# Designing a minibinder against an HTH merR-type domain-containing protein

Target sequence: MERMTVMQTTAAATEKAHEEAREGIHEEGPNRTDLCSAPPRRHPRPDGQDRYTISEVVAFTGLSAHTLRWYERIGLMSHIDRSHTGQRRYTNRDLDWLDLVGKLRLTGMPVADMVRYAELVREGDGTFAERRELLETTRQDVLERIAELQDTLAVLDRKISFYGDAGRAHASHDASHQTSHDASHEGERTR

Starting binder sequence: MTEEKADQIEEEFYKRSKDLSSRDSERFFDFFIERMNETDDEKAIELIFSDMEKEVEAYKERKQ

Computed backbone of the complex, before any changes:
């Protein structure tokens, strides 16, 4: 029953995310150009005191609690330690990982590839070539989507121009007809 | 919904959605899991999951 609404919401959220990424790029000149050496993330709490509840991580990341639990289940995140009362306790390392995951999400990388990437990271330094290959594939996919959006933008520009021209022609025709009418009736409507 | 059933749904959802971007997968998951959690009726939960599967497959077809 909610299928159309879900699909429309998903599509709108995807477009909104792309728009937000573009706005961020336009706002973030220096930070955007230095992604490989991005400055250290400021954590809410210092190392050694970094114990975050799932609710706090939801607030920091915007991900739902359901999604965060799912990430652990599917192996996108390493096992998250539990407190004595059984509640998840995230660390600053987990927040840094989630920030990287957030960037990969923006690329459109499939969930399976993100999980595979996480597995390769956990296996250690011997997997750098495989990690690079995953990222190169994602880079190519991003370039293809950019090209598709550029083609779509060209179509929009032609439509916008056509309606602008058609609108001006219609308004000019109406104005010419109206002016001709007024002149025929002797100017008391030459207001 | 029981914790065992929720775990099962999470695994079955991953199998069907792993080709999607994480953002798209998360949107489907969040929407449908909230609906599943609004009821205790296992038949309703199964129908909601079946609807989710259909929506995911329809979405994949449109992306192609």
């Amino acid at each position: 029953m909610e299928r159309m609404t879900v699909m429309q919401t998903t599509a709108a959220a995807t477009e909104k995310a792309h728009e937000e990424a573009r706005e961020g790029i336009h706002e973030e000149g220096p930070n955007r150009t230095d992604l490989c050496s991005a400055p250290p993330r400021r954590h809410p709490r210092p190392d050694g005191q970094d114990r975050y509840t799932i609710s706090e991580v939801v607030a920091f990341t915007g991900l739902s609690a359901h999604t965060l639990r799912w990430y652990e289940r599917i192996g996108l995140m390493s096992h998250i330690d539990r407190s004595h009362t059984g509640q998840r306790r995230y660390t600053n390392r987990d927040l840094d990982w989630l920030d990287l995951v957030g960037k990969l999400r923006l690329t459109g990388m499939p969930v399976a590839d993100m999980v595979r990437y996480a597995e390769l990271v956990r296996e250690g330094d011997g997997t750098f070539a495989e990690r690079r290959e995953l990222l190169e594939t994602t880079r190519q996919d991003v370039l293809e989507r950019i090209a598709e959006l550029q083609d779509t933008l060209a179509v929009l520009d032609r439509k916008i121009s056509f309606y602008g021209d058609a609108g001006r022609a219609h308004a000019s025709h109406d104005a010419s007809h109206q002016t001709s009418h007024d002149a025929s009736h002797e100017g008391e409507r030459t207001r | 919904m029981t914790e065992e059933k929720a775990d099962q749904i999470e695994e079955e959802f991953y199998k069907r959605s792993k080709d999607l971007s994480s953002r798209d997968s998360e949107r489907f998951f969040d929407f449908f899991i909230e609906r599943m959690n609004e009821t205790d009726d296992e038949k309703a939960i199964e129908l909601i999951f079946s609807d989710m599967e259909k929506e995911v497959e329809a979405y994949k077809e449109r992306k192609q």

Every structure and outcome here reflects how a prediction model sees the interface, and none comes from a laboratory measurement.

## Round 1: E10D

With E10D, in the binder's first helix, computed binding goes down. Glu10 lies against the target's Trp70 and Arg73, making a backbone hydrogen bond with the former and a salt bridge with the latter. The variant has no reliable placement on the target. Aspartate keeps the charge but is one carbon shorter, so reach may matter here.

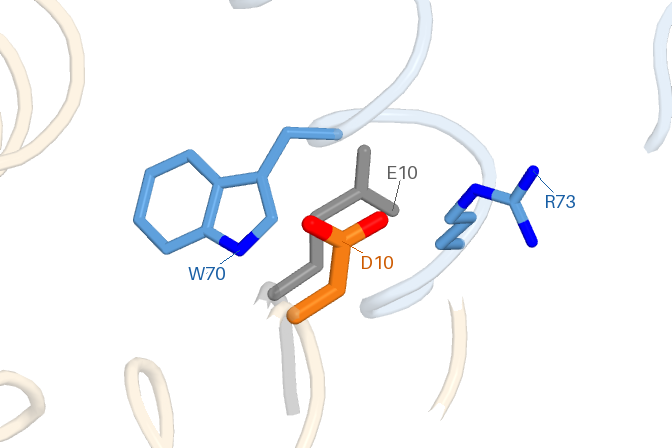
E10D, with the old side chain in gray, the new one in orange, and the target's Trp70 and Arg73 in blue. In every panel, a dashed line is a polar contact in that particular model; the text follows the consensus of the predictions, so the two can differ.

## Round 2: E10D/F13Y/S22E/E26K

The combination E10D/F13Y/S22E/E26K ranks worse than the starting design. Originally, the binder's Phe13 touches target Trp70, while in the second helix Ser22 and Glu26 both meet target Arg105, Glu26 through a salt bridge. Lysine at 26 could repel that arginine, but the variant's position is uncertain, and E10D is already unfavorable alone.

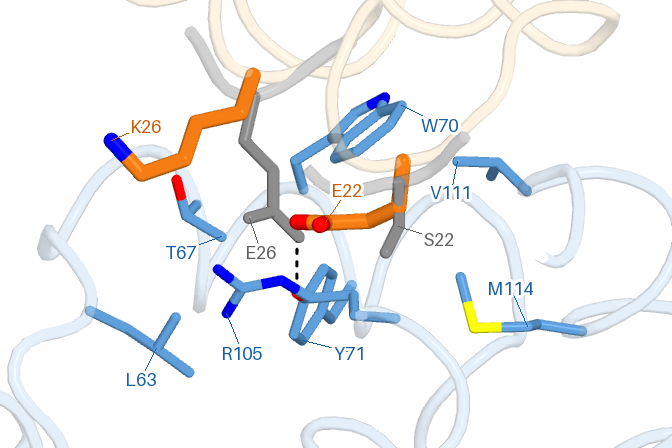
S22E and E26K among target residues including Thr67, Tyr71, Arg105 and Met114.

## Round 3: E10Y

E10Y is predicted to bind better than the start and becomes the running best. Tyrosine gives up the salt bridge to target Arg73 but still rests against that residue and Trp70, keeping the backbone hydrogen bond. It adds packing with target Arg69 and a hydrogen bond to His66. Together with E10D, this suggests that reach and surface area are worth more here than negative charge.

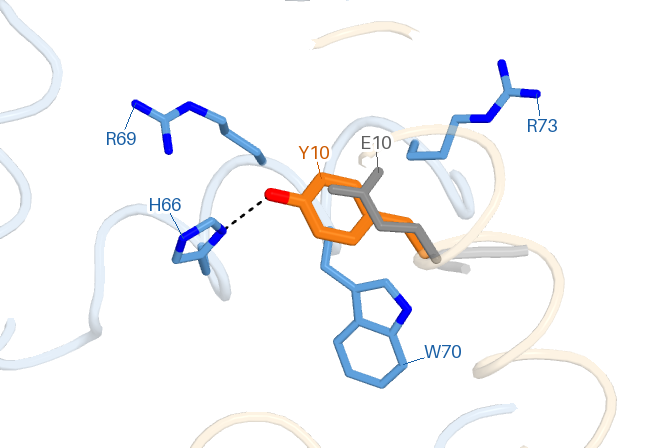
E10Y beside the target's His66, Arg69, Trp70 and Arg73.

## Round 4: S22G

S22G, at the start of the second helix, is expected to help and is carried forward. Glycine preserves serine's main-chain hydrogen bond with target Met109 but loses the contact with Met114. The binder's Asn37 also loses a hydrogen bond to target His66. These losses do not explain the gain, though removing the side chain may let the backbones fit together more easily.

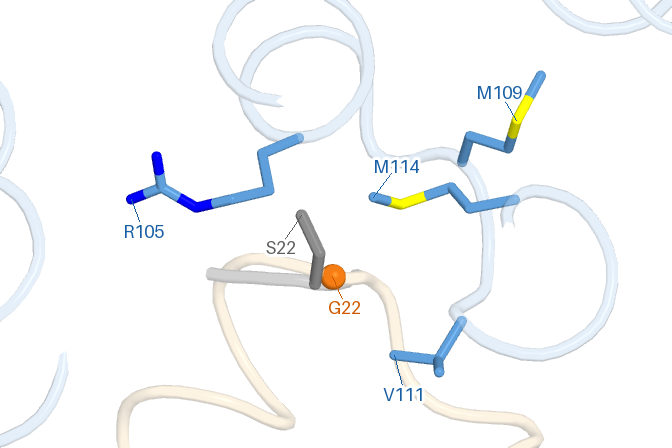
S22G near the target's Arg105, Met109, Val111 and Met114, with the old binder overlaid on the new pose.

## Round 5: F13M

Computed binding goes down sharply with F13M, in the first helix. Phe13 leans on the target's Trp70, and with methionine there the model finds no convincing arrangement of the complex. Both side chains are hydrophobic, so the rigid shape of the ring may be what counts. Phe13 stays.

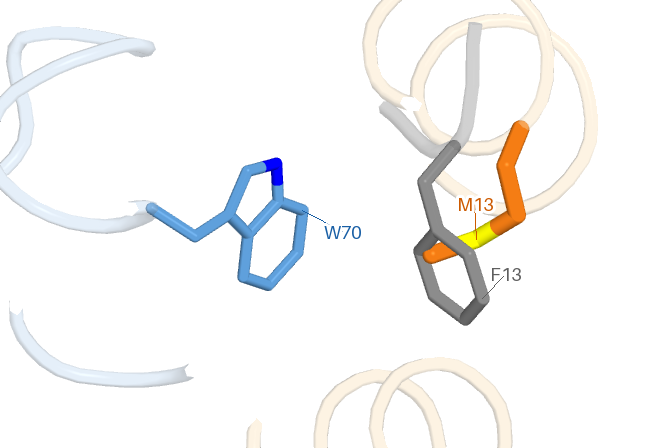
F13M next to the target's Trp70.

## Round 6: I48V

I48V, in the third helix, ranks worse and is dropped. Neither side chain makes lasting contact with the target, yet binder Glu26 loses its packing against target Thr67, and binder Asp30 its hydrogen bond to target Ser64. The smaller valine may alter the binder's internal packing enough to shift the second helix.

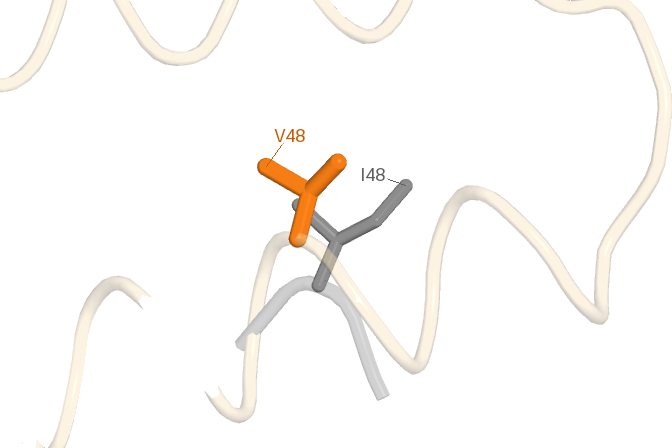
I48V, with no target residue close enough to draw.

## Round 7: F29H

F29H, in the second helix, is predicted to bind far worse than the running best. Phe29 fits against the target's His66, Thr67 and Trp70, whereas histidine reaches only His66 and Trp70. A smaller, more polar ring probably covers this patch less well and costs more to remove from water.

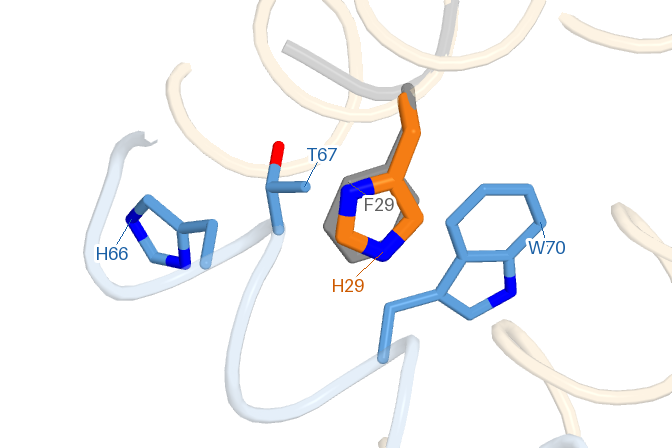
F29H with the target's His66, Thr67 and Trp70.

## Round 8: D7Y/N37L

Computed binding goes up with D7Y/N37L, and both changes join the running best. In the first helix, Tyr7 loses aspartate's salt bridge to target Arg73, stays packed against it, and hydrogen-bonds to target Arg88. In the second, Leu37 settles against target His66, which asparagine only grazed. Binder Glu11 also gains packing with target Arg73, while binder Phe13 eases away from target Trp70. Broader nonpolar contact may be the benefit, but neither change can be credited alone.

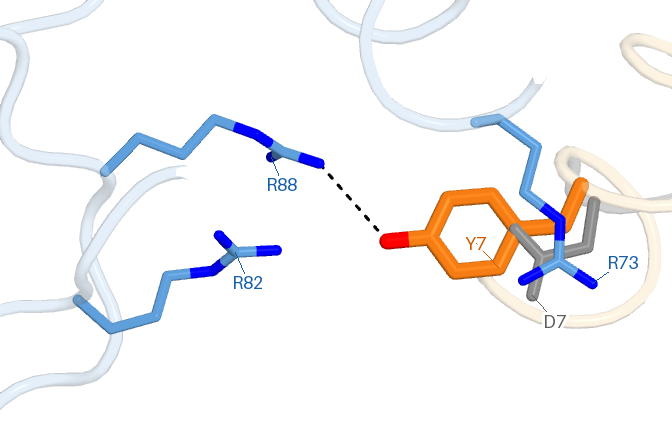
D7Y with the target's Arg73, Arg82 and Arg88.

## Round 9: M52A

M52A, in the third helix, is expected to hurt badly and is not kept. Met52 has no persistent contact with the target, yet the alanine variant cannot be placed with confidence. Interface contacts offer no explanation. Perhaps the long methionine supports the helical bundle from within.

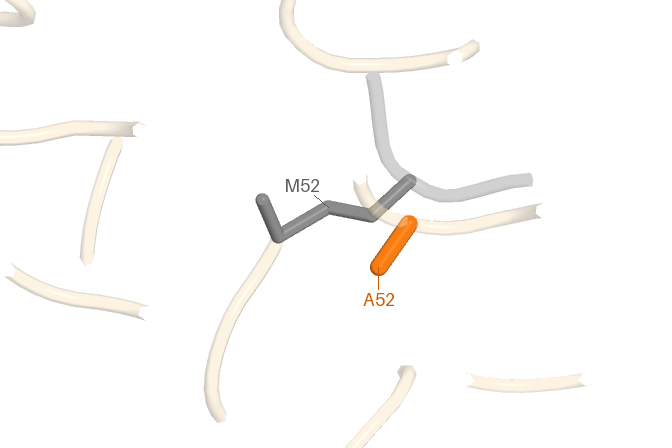
M52A, with no target residue near enough to appear.

## Round 10: Y14F

Y14F, in the first helix, ranks about the same, so the running best keeps Tyr14. Either ring nestles against the target's Ile74, Val111, Ala112 and Val115. This patch is nonpolar, which may be why tyrosine's hydroxyl makes little difference.

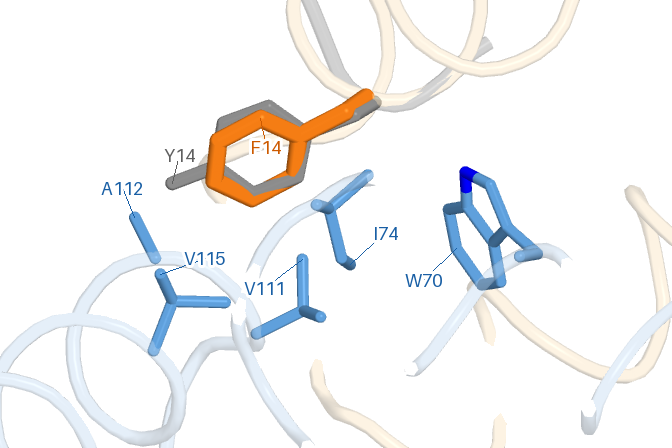
Y14F among the target's Trp70, Ile74, Val111, Ala112 and Val115.

## Round 11: E11D/R23P

The pair E11D/R23P ranks far worse and is set aside. Beforehand, binder Glu11 forms a salt bridge with target Arg73, and binder Arg23 only brushes target Arg105. Afterward, no dependable pose emerges. Aspartate shortens the acidic side chain, while proline removes a backbone NH and constrains the start of the second helix. This round cannot separate the two effects.

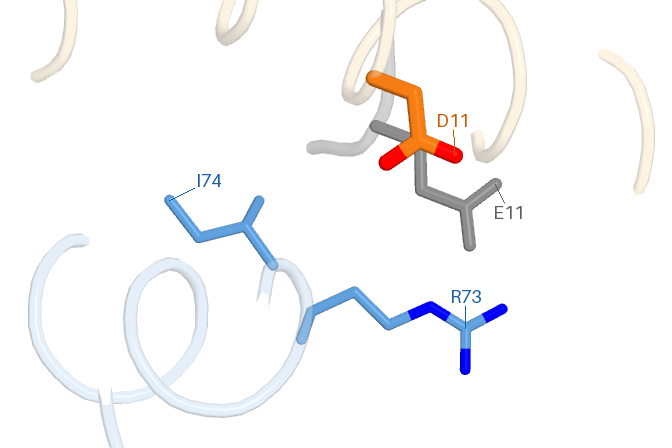
E11D near the target's Arg73 and Ile74, with the variant overlaid on the earlier design's pose.

## Round 12: F13M

F13M, now tried with Tyr7 and Leu37 present, is again predicted to bind far worse. Phe13 hardly reaches target Trp70 in this running best, yet replacing it still leaves the binder without a reliable placement. So faint a contact explains little, and the ring may instead help hold the binder's own helices in position.

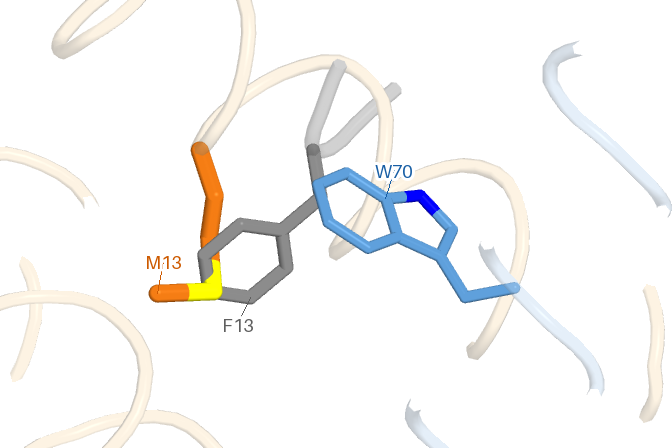
F13M and the target's Trp70.

## Round 13: Y10Q/K18W/G22D/E34M

With Y10Q/K18W/G22D/E34M, computed binding goes down steeply, and none of the changes is kept. In the running best, Tyr10 covers target Arg69, Trp70 and Arg73. The binder's Lys18, in a loop, and Gly22 make main-chain hydrogen bonds with target Ala112 and Met109 respectively, and its Glu34 skims target His66. The variant's contacts are too uncertain to read. Losing the ring at 10 or crowding position 22 would fit earlier rounds, but neither cause is isolated.

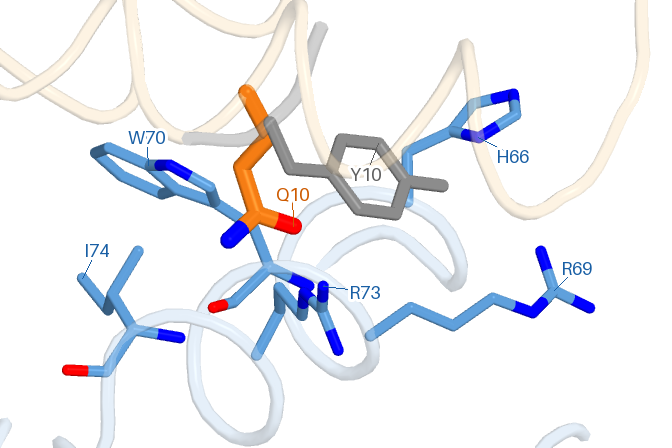
Y10Q near the target's His66, Arg69, Trp70 and Arg73, with the variant superposed on the earlier design's pose.

## Round 14: E11D/Y14F/R23Q/E26M

E11D/Y14F/R23Q/E26M ranks better, and all four changes enter the running best. Asp11 retains the salt bridge to target Arg73, and Phe14 adds target Trp70 to its nonpolar neighbors. Gln23 hydrogen-bonds to target Arg105, where arginine had offered a like charge and little contact. Met26 gives up glutamate's salt bridge to Arg105 and its contacts with target Tyr71, but lies along target Leu63, Thr67 and Arg105.

Neutral side chains may suit the surroundings of Arg105, although the gain belongs to the whole set. Since Asp11 is tolerated here, proline becomes the likelier cause of the drop in round 11.

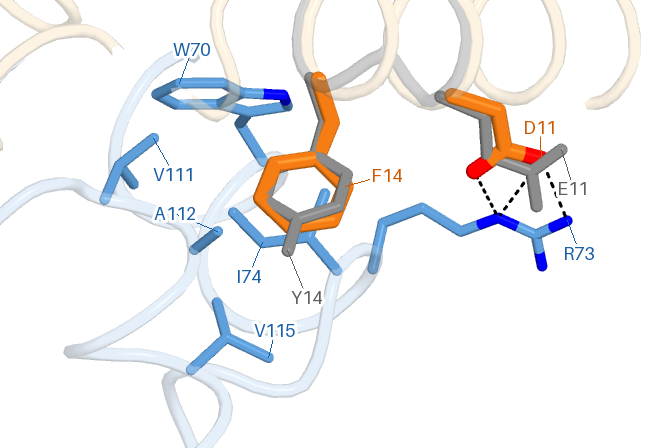
Y14F and E11D with target residues including Trp70, Arg73, Ile74 and Val111.

## Round 15: I33L

I33L, in the second helix, is expected to hurt substantially, so Ile33 stays. Isoleucine sits against target His66, while leucine holds no steady contact. Binder Asp30 also loses its hydrogen bonds to target Ser64 and Thr67, and binder Ser25 leaves target Val111, although binder Lys18 gains a main-chain hydrogen bond with that valine. Simply moving a side chain's branch point appears to change how the helix is seated.

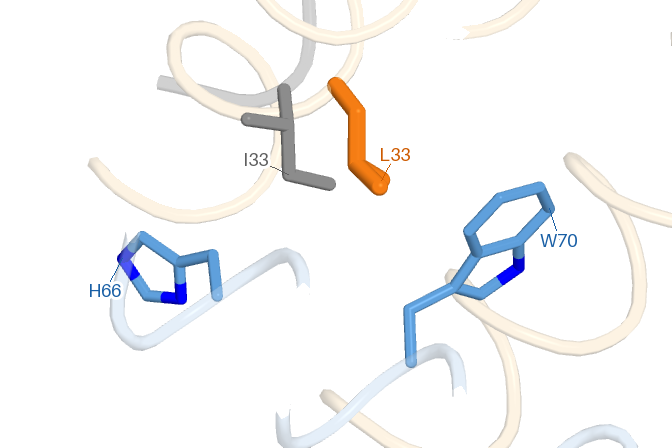
I33L beside the target's His66 and Trp70.

## Round 16: Y7R

Y7R is predicted to bind much worse and is discarded. Tyr7 rests on the target's Arg73, but arginine finds no stable partner on the target. Repulsion between positive charges is a plausible reason, since both the acidic aspartate and the neutral tyrosine maintain this contact.

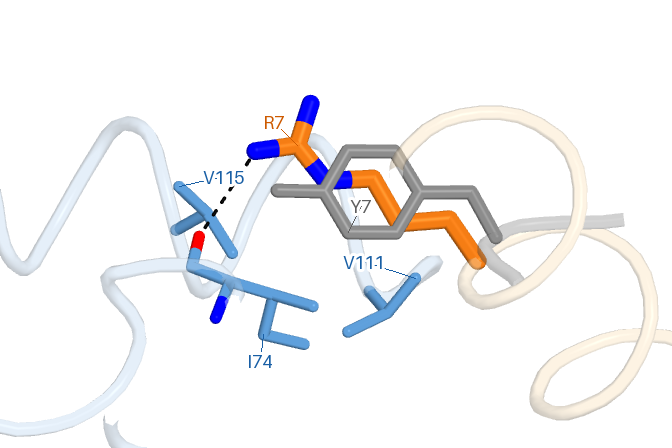
Y7R with the target's Ile74, Val111 and Val115, and the old binder overlaid on the new pose.

## Round 17: I48V/K60I

I48V/K60I, both in the third helix, ranks far worse and leaves the running best unchanged. Neither original residue consistently touches the target, and the variant has no trustworthy pose, so contacts cannot account for the drop. I48V was unfavorable alone in an earlier design, and replacing a charged lysine with isoleucine may disturb the fold further.

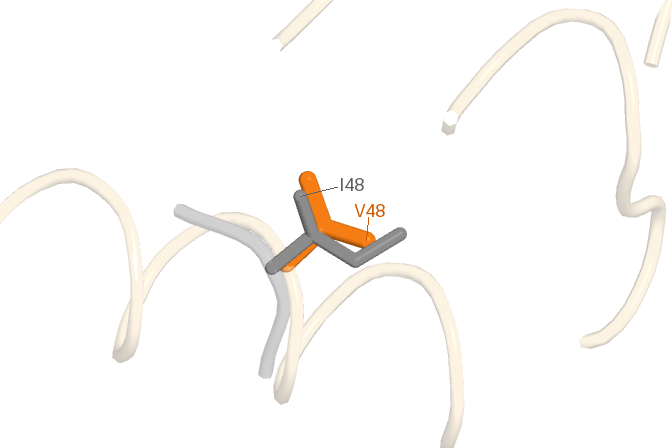
I48V, with the variant overlaid on the earlier design's pose and no target residue close enough to draw.

## The final design

The best design overall comes from round 14. It carries D7Y/E10Y/E11D/Y14F/S22G/R23Q/E26M/N37L, ranks far better than the start, and has a confidently predicted interface.

Final sequence: MTEEKAYQIYDEFFKRSKDLSGQDSMRFFDFFIERMLETDDEKAIELIFSDMEKEVEAYKERKQ

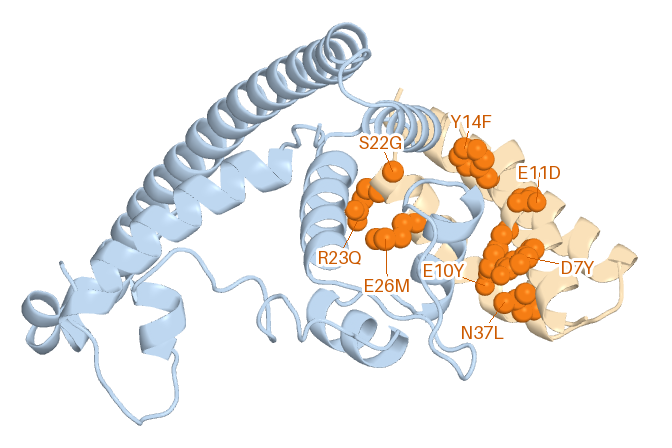
The whole final complex, with the target in pale blue, the binder in pale orange, and side chains that differ from the start as orange spheres.

## What this target wants from a binder

Along the binder's first helix, the predictions favor aromatic side chains facing the target's Trp70, Arg73 and the nonpolar patch around Val111. Single changes support tyrosine at 10 and phenylalanine at 13, while position 14 accepts either ring. Tyrosine at 7 and an acid at 11 both suit target Arg73, though the gains involving them come from combined changes.

In the loop and the start of the second helix, binder positions 18, 20 and 22 pair their backbones with target Ala112, Val111 and Met109, with glycine preferred at 22. Farther along, the predictions favor Phe29 and Ile33 against target His66, while binder Asp30 hydrogen-bonds to target Ser64 and Thr67. The binder's neutral Gln23 and hydrophobic Met26 and Leu37 are favored as members of their combinations.

The predictions argue against a short acid at 10, a positive charge at 7, methionine at 13, a polar ring at 29 and even leucine at 33. Proline at 23 is also suspect. They likewise favor leaving the binder's Ile48 and Met52 at full size, because trimming either lowers computed binding even though neither steadily touches the target.